# Side-chain replacements in a nanobody designed against a bacterial methionine–tRNA ligase

The target was a bacterial methionine–tRNA ligase, the enzyme that attaches methionine to its tRNA; the sequence used may represent a single domain.

Target sequence: MITIDDFSKVEFKVGTVLEAEEVPGSDKLIKQIVDFGDEKRQILSGIKQWYKPKQLTGKQFVYVTNLEPRTMMGLQSQGMLLCADGKKPIPLKPSSKVPPGSKIR

Starting nanobody (VHH): QVQLVESGGGLVQAGGSLRLSCVVSGSISGDTETGWYRQAPGKQRELVAAIDSDGNTNYVDSVKGRFTISKDNAKKTVYLQMNSLKPEDTADYFCNLIIFGRYIQDVWGQGTQVTVSS

A model of the two together, with the target as the first chain:
Amino acid sequence: MITIDDFSKVEFKVGTVLEAEEVPGSDKLIKQIVDFGDEKRQILSGIKQWYKPKQLTGKQFVYVTNLEPRTMMGLQSQGMLLCADGKKPIPLKPSSKVPPGSKIR
Amino acid sequence: QVQLVESGGGLVQAGGSLRLSCVVSGSISGDTETGWYRQAPGKQRELVAAIDSDGNTNYVDSVKGRFTISKDNAKKTVYLQMNSLKPEDTADYFCNLIIFGRYIQDVWGQGTQVTVSS
Repeated sequence: MITIDDFSKVEFKVGTVLEAEEVPGSDKLIKQIVDFGDEKRQILSGIKQWYKPKQLTGKQFVYVTNLEPRTMMGLQSQGMLLCADGKKPIPLKPSSKVPPGSKIR
Repeated sequence: QVQLVESGGGLVQAGGSLRLSCVVSGSISGDTETGWYRQAPGKQRELVAAIDSDGNTNYVDSVKGRFTISKDNAKKTVYLQMNSLKPEDTADYFCNLIIFGRYIQDVWGQGTQVTVSS
């Protein structure tokens, strides 16, 4: 069991995918440029087996935005796309369109 | 818990060869992708070669035809065969492992120095 203080350590935001493309040399990664309103971030997600870049572009999803940046296949990733885990990872979406960068509570 | 140990670096004459090894220890829960990176003094770390979970490889242009990445799953080892070495290949070489489990994990080795003298 965690406390509300523990939960508050994670920063979640809604982001809008501006661009997406496959990562050369990876059979797992899709690169996204994600708009959070006041900034844009490059984020890599291991969803290539189930999704094509065009299926992500223009859509809004929920991201963790306060993880340490990671280098994958020579590229920086500045966040984590949240998915319902299972047979196929299903990205989490707001139920209605919201401003990019909307916080999660 | 997952650790990488690089070996095989050293001093070599231009035109020579070296084989770097990256031994993976610990439990791996998912498919992996592995890359060799290098960092010369005053420069940023750059990807040199990568091998994905299916064994497909990718190389930076400056090493194509000279370097070969390969893996031995039974030994949990990834290799970088470096042939026709040039002084510009002088750098610290780092192994990186990406594990595609429930969460993506990335692990770095400590690096091994390659020095190519003219």

The site centred on two target segments, the loop P24–L29 and the stretch R70–G74, with G46, M80 and D85 nearby. The first offered backbone groups and the opposite charges of D27 and K28; the second presented the methionines M72 and M73. The nanobody met the first mainly through CDR1 and CDR2, and the second mainly through CDR3 and framework residues Y37 and L47.

All structures were predicted, and every effect on binding was judged from those models rather than measured. Numbering is sequential along each chain. Each mutant was built on and compared with the current lead, initially the starting nanobody.

## 1. E33Q and I104L

With E33Q in CDR1 and I104L in CDR3, predicted affinity fell sharply. Binder E33 had hydrogen-bonded to target S26 and the backbone of D27 and K28, while I104 had rested against target M72. The mutant could not be placed reliably. Glutamine may have suited backbone NH groups less well than a carboxylate, but the two replacements were not separated.

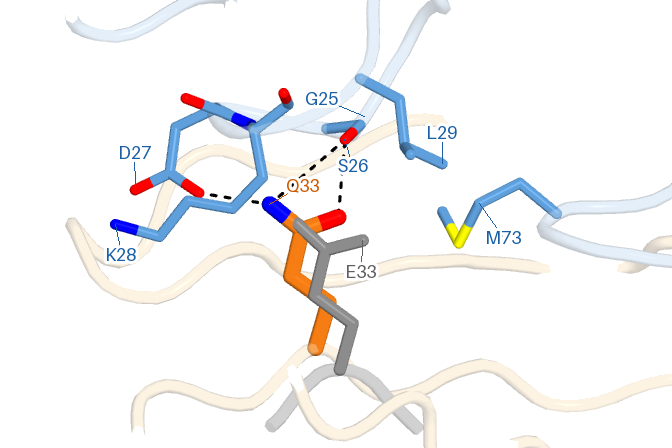
E33Q near target S26, D27 and K28, with the old side chain in gray, the new one in orange and target residues in blue. Here and below, any dashes link polar atoms that lie close in one sampled model; the text counts only contacts that most of the models share.

## 2. E33R and D52I

The calculation strongly disfavored E33R combined with D52I in CDR2. Both original binder carboxylates had lain near the acidic target D27, yet removing them left no dependable binding mode. Arginine is longer than glutamate and cannot accept hydrogen bonds through its side chain, which may have outweighed any relief of repulsion; isoleucine could also have contributed.

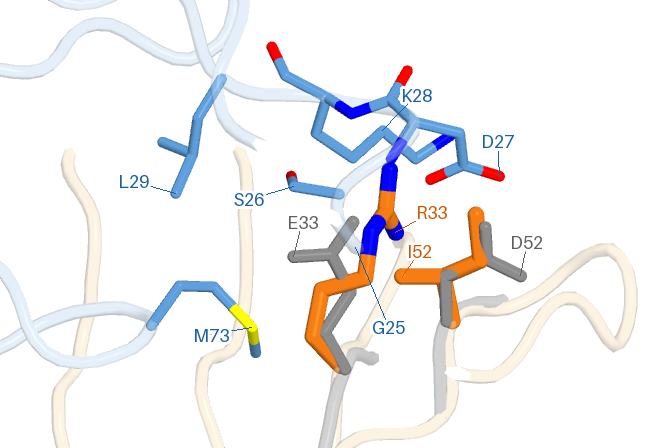
E33R and D52I near target G25–L29 and M73, with the mutant overlaid on the earlier pose.

## 3. I98E

The modelled interface deteriorated with the single CDR3 replacement I98E. Isoleucine had contacted target M72 and M73, whereas glutamate kept only M72. Binder I104 also replaced D106 in packing against target R70. A charge beside two methionines probably cost both hydrophobic contact and favorable hydration.

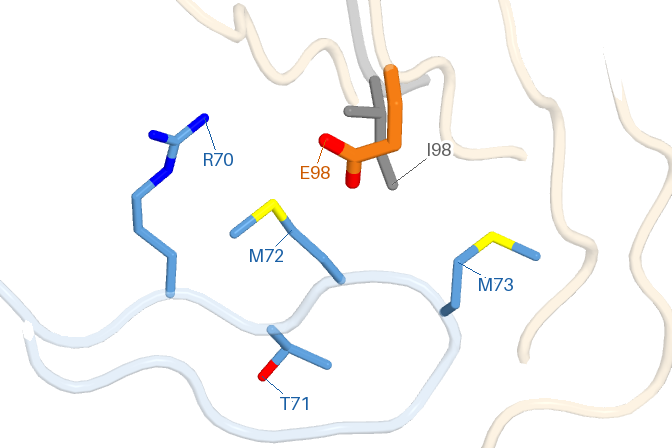
I98E beside target M72 and M73.

## 4. F100W

F100W, in CDR3, was expected to reduce affinity greatly. The phenyl ring had nestled against target K28, L29 and G46, and with tryptophan no trustworthy complex emerged. Aromatic character alone was therefore insufficient, perhaps because this recess required a particular size and shape.

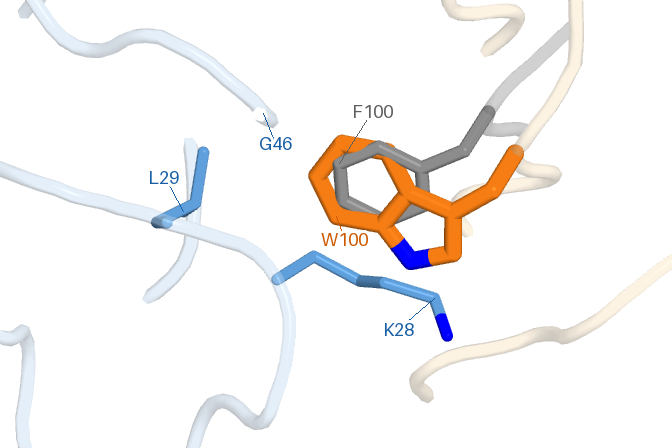
F100W among target K28, L29 and G46.

## 5. F100I and I104T

Pairing F100I with I104T produced a steep fall in predicted affinity. The mutant's placement was uncertain, so new contacts could not be assigned. Isoleucine lacks the flat ring that had met target K28 and L29, and threonine offers target M72 less nonpolar surface; either loss could have been responsible.

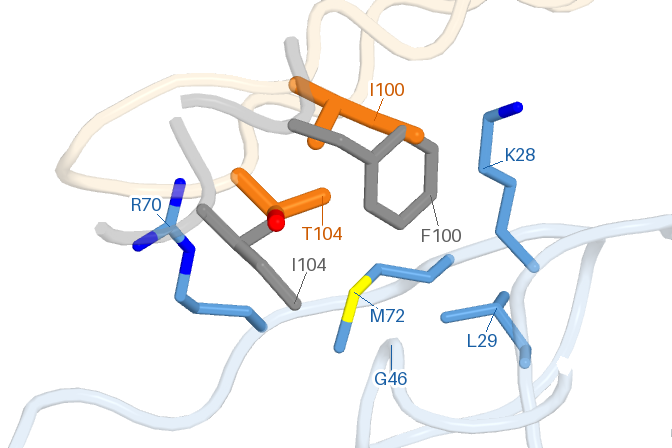
F100I and I104T with target K28, L29, G46, R70 and M72.

## 6. G30S and I98E

G30S in CDR1 together with I98E was disfavored by the calculation. Binder position 30 made no consistent target contact as either residue. E98 again lost target M73, and packing between binder E33 and M73 and between binder Y37 and target G74 also disappeared. The resemblance to mutant 3 pointed to glutamate as the likely cause.

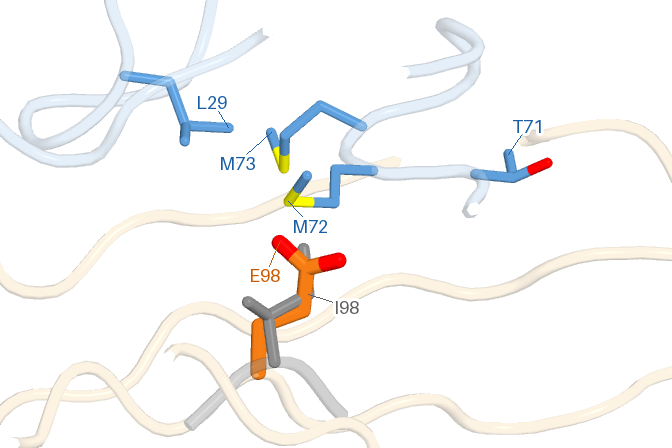
I98E with target L29, T71, M72 and M73.

## 7. D52K

Predicted affinity fell with D52K. Lysine removed a like-charge pairing with target D27 and spread across G25, S26 and D27, but formed no salt bridge. Meanwhile, binder E33, Y37 and D106 lost packing against target M73, T71 and R70, respectively. The longer side chain may have shifted the nanobody away from that segment.

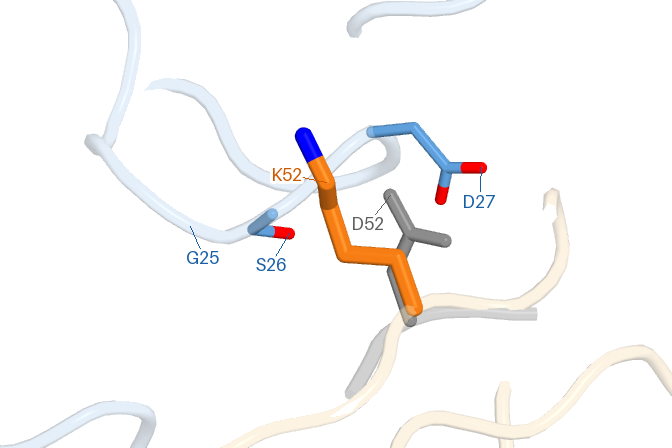
D52K alongside target G25, S26 and D27.

## 8. A50N and R102H

A50N in CDR2 and R102H in CDR3 were together expected to reduce affinity. N50 retained alanine's contact with target M73 and added a hydrogen bond to the G25 backbone, while H102 exchanged a salt bridge with target D85 for a hydrogen bond. Binder Y37 lost packing against target T71 and G74, and E33 against M73. Crowding at position 50 and weaker pairing with D85 were both plausible causes.

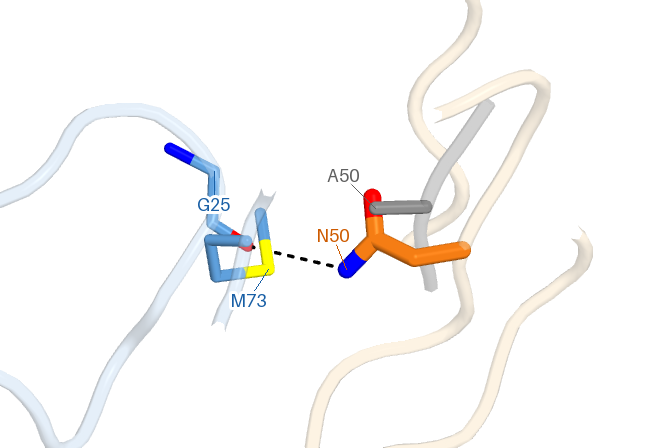
A50N near target G25 and M73.

## 9. D54E and Y103I

D54E in CDR2 with Y103I in CDR3 left predicted affinity essentially unchanged. Glutamate touched target D27 but preserved the like-charge pairing. Binder Y103 had only grazed target M80, so little was apparently lost when isoleucine made no lasting contact. The current lead was retained.

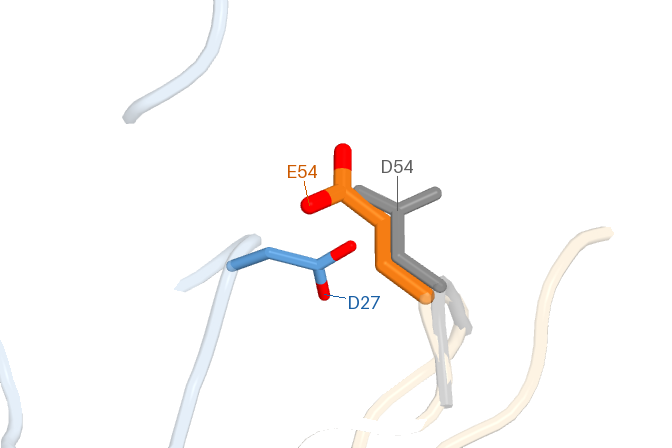
D54E next to target D27.

## 10. D54K

The modelled interface improved with D54K. Lysine lay against target D27 in place of a repelling carboxylate, and neighbouring binder S53 gained a backbone hydrogen bond to D27. No salt bridge formed, so relief of repulsion and closer seating of CDR2 were the likely explanations. Unlike lysine at position 52, it cost no contacts elsewhere. This mutant became the current lead.

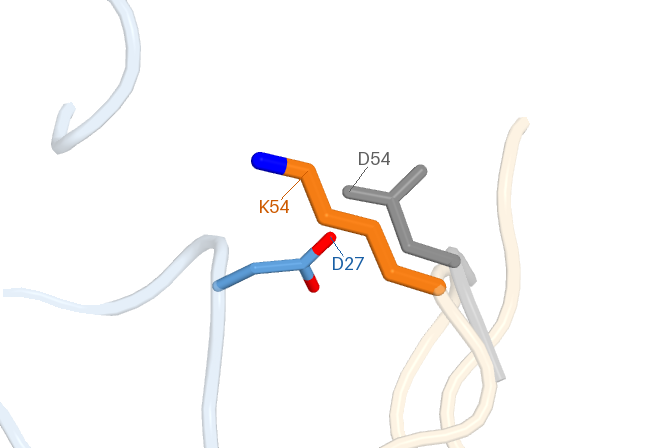
D54K next to target D27.

## 11. T57S and D106Q

Predicted affinity rose when T57S in CDR2 was combined with D106Q in CDR3. Binder position 57 had no persistent target contact before or after. Q106 traded aspartate's packing against target R70 for a hydrogen bond to the T71 backbone; binder I104 picked up R70, while Y37 lost packing against target G74. These changes suggested a role for position 106, without isolating it. Both replacements were carried forward.

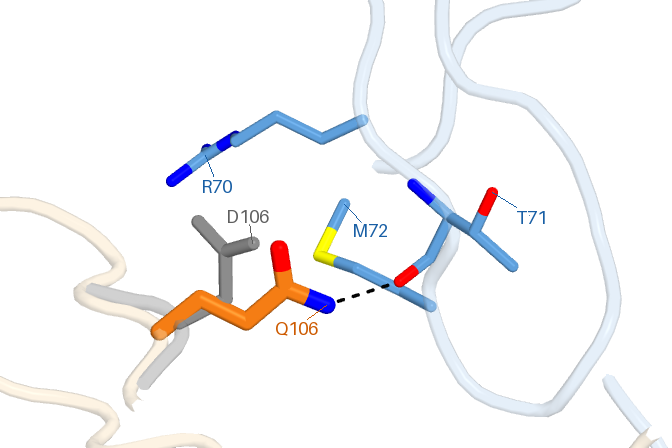
D106Q beside target R70, T71 and M72.

## 12. D52R and I98M

The combination of D52R and I98M was strongly disfavored by the calculation. The original residues had contacted target D27 and the M72–M73 pair, respectively, but no reliable arrangement was found for the mutant. Arginine may have been too long, as suspected for lysine at position 52, although an effect of methionine could not be excluded.

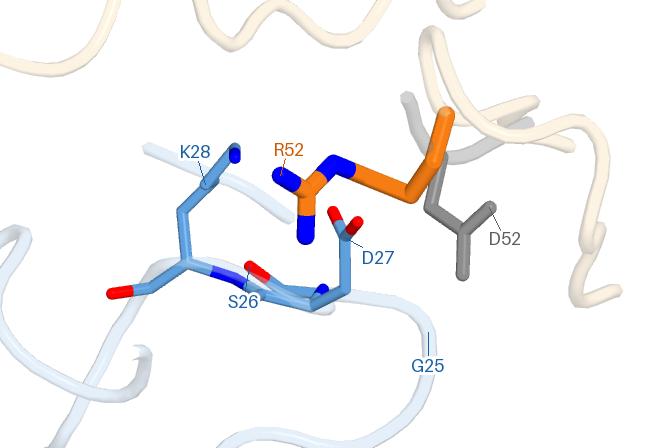
D52R near target G25–K28, with the mutant superposed on the earlier pose.

## 13. S53D and I98L

With S53D in CDR2 and I98L, the modelled interface deteriorated severely. Binder S53 had hydrogen-bonded to target D27 through both side chain and backbone, and I98 had touched the two target methionines. The mutant's position was too uncertain to inspect. Replacing a hydroxyl donor with a negative charge facing D27 seemed the likelier cause, since leucine preserved hydrophobicity.

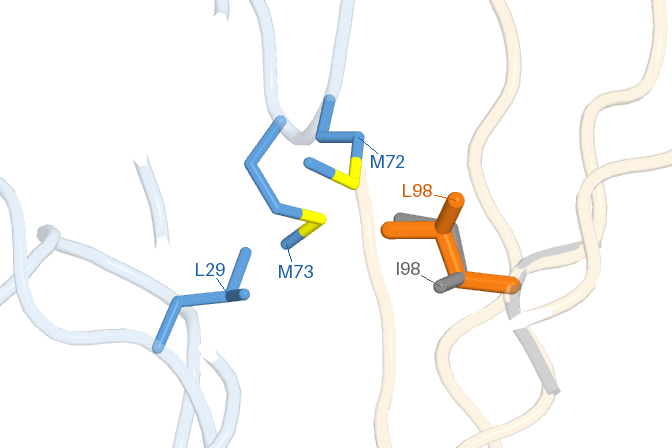
I98L near target L29, M72 and M73, with the mutant overlaid on the earlier pose.

## 14. E33D and N58Q

E33D with the CDR2 replacement N58Q lowered predicted affinity. D33 kept the hydrogen bond to target S26 but lost those to the D27 and K28 backbone, along with packing against K28 and M73. Q58 reached target P24 as well as G25, and binder S53 exchanged its backbone bond to D27 for a bond to K28. Aspartate was probably too short to do glutamate's job, though it was not tested alone.

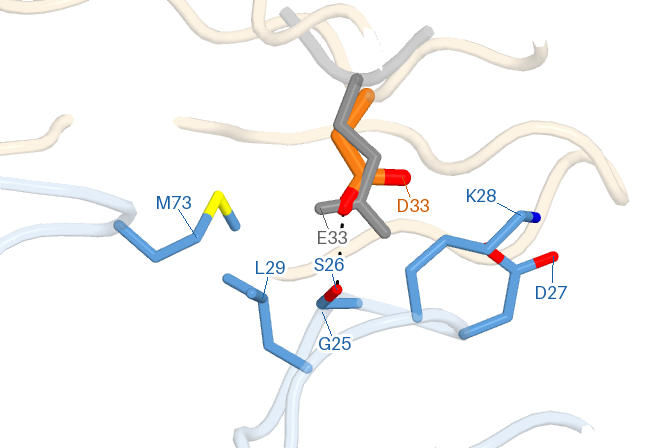
E33D with target G25–L29 and M73.

## 15. I98L and Q106S

I98L together with Q106S was expected to enhance affinity. Leucine maintained contact with target M72 and M73, while serine gave up the bond to the T71 backbone and only brushed R70 and T71. Binder Y37 regained target G74 and D52 reached S26, although I104 lost packing against R70. The contacts did not clearly explain the gain, but leucine's tolerance here further implicated S53D in mutant 13. Both replacements entered the current lead.

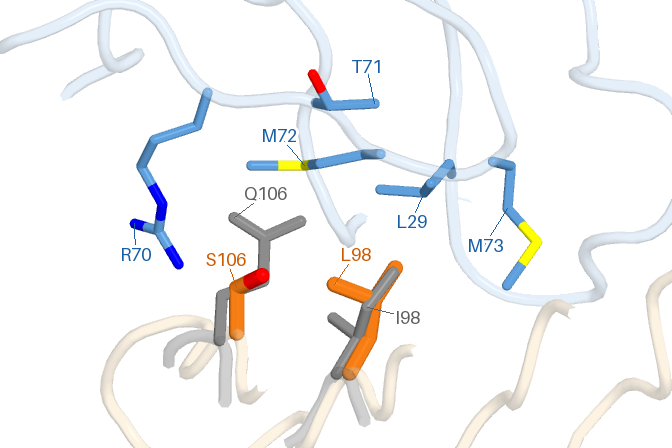
I98L and Q106S with target L29 and R70–M73.

## 16. D31F and K54T

The modelled interface deteriorated with D31F in CDR1 and K54T. Phenylalanine still lay against target K28 but could not reproduce aspartate's salt bridge, and threonine scarcely reached target D27. Each replacement removed a charge complementary to the target loop, so either may have mattered.

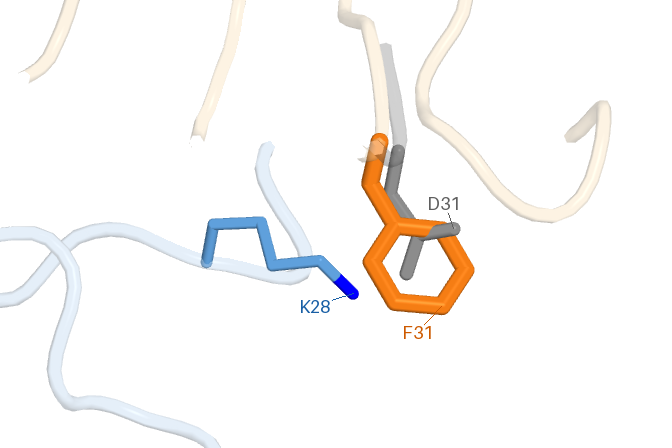
D31F beside target K28.

## 17. L98K and F100L

Predicted affinity dropped steeply for L98K with F100L, and no credible complex was obtained. Lysine introduced a charge where leucine had met target M72 and M73, while position 100 lost the ring that had met K28, L29 and G46. Both changes echoed earlier unfavorable ones, but their shares were unresolved.

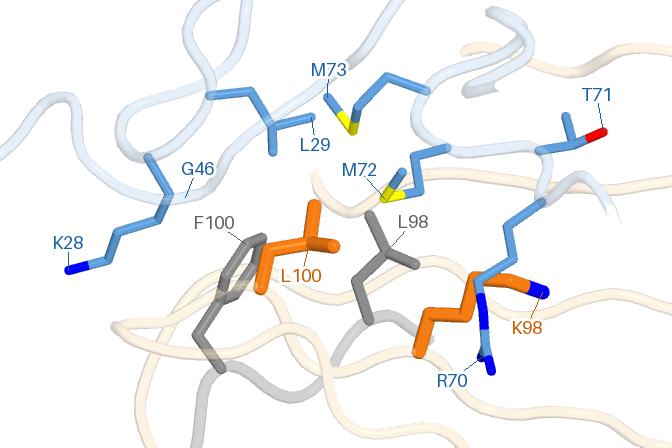
L98K and F100L with target K28, L29, G46 and R70–M73.

## 18. D52S and R102F

The calculation was largely indifferent to D52S with R102F. Serine replaced repulsion from target D27 with a hydrogen bond, and binder K54 gained a backbone bond to D27. F102 lay against target D85, which arginine by then only skimmed, while binder F100 lost target G46. Gains and losses may have cancelled, and the current lead was kept.

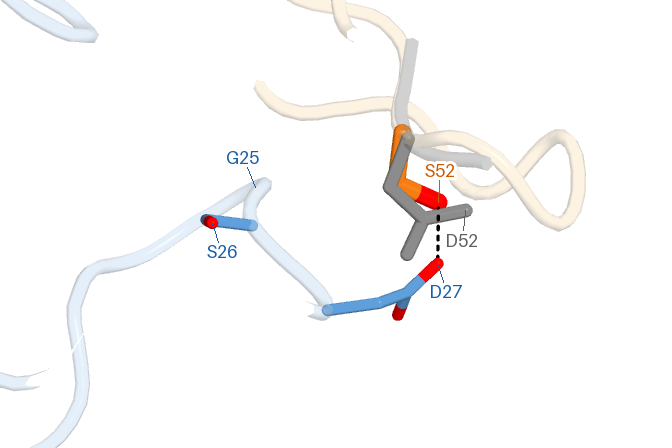
D52S near target G25, S26 and D27.

## The final design and what the target wants

The best design was mutant 15, carrying D54K, T57S, I98L and D106S relative to the start. Its interface was confidently modelled, and its predicted affinity was far higher than the starting nanobody's.

Final sequence: QVQLVESGGGLVQAGGSLRLSCVVSGSISGDTETGWYRQAPGKQRELVAAIDSKGNSNYVDSVKGRFTISKDNAKKTVYLQMNSLKPEDTADYFCNLLIFGRYIQSVWGQGTQVTVSS

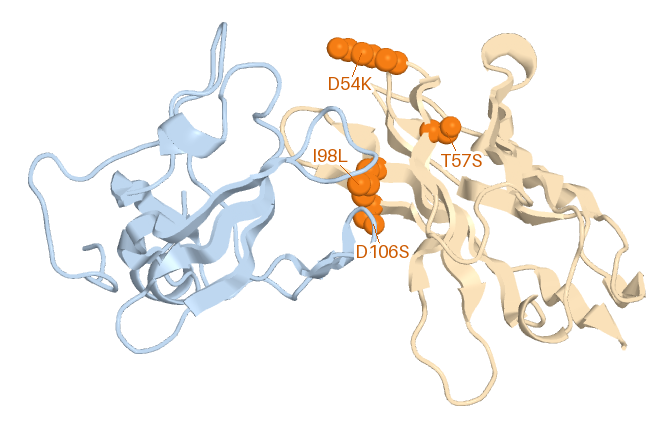
The final complex, with the target in pale blue, the binder in pale orange and side chains differing from the start as orange spheres.

Against the target S26–K28 loop, the predictions favored binder glutamate at 33 to reach the backbone, aspartate at 31 to pair with K28, and serine at 53 and lysine at 54 facing D27. Position 52 accommodated small polar residues, whereas every mutant with a larger one scored worse.

The preferred nonpolar contacts were phenylalanine at binder position 100 against target K28, L29 and G46, and leucine or isoleucine at 98 against M72 and M73. Binder Y37, L47, A50 and I104 completed the cover of R70–G74. Neutral polar residues suited 106, and 102 and 103 appeared more permissive, although these inferences came from paired replacements.

The predictions argued against charge at 98, added acidity facing D27, and any of the tested departures from E33 or F100. An extra local contact was seldom favored when packing elsewhere was lost.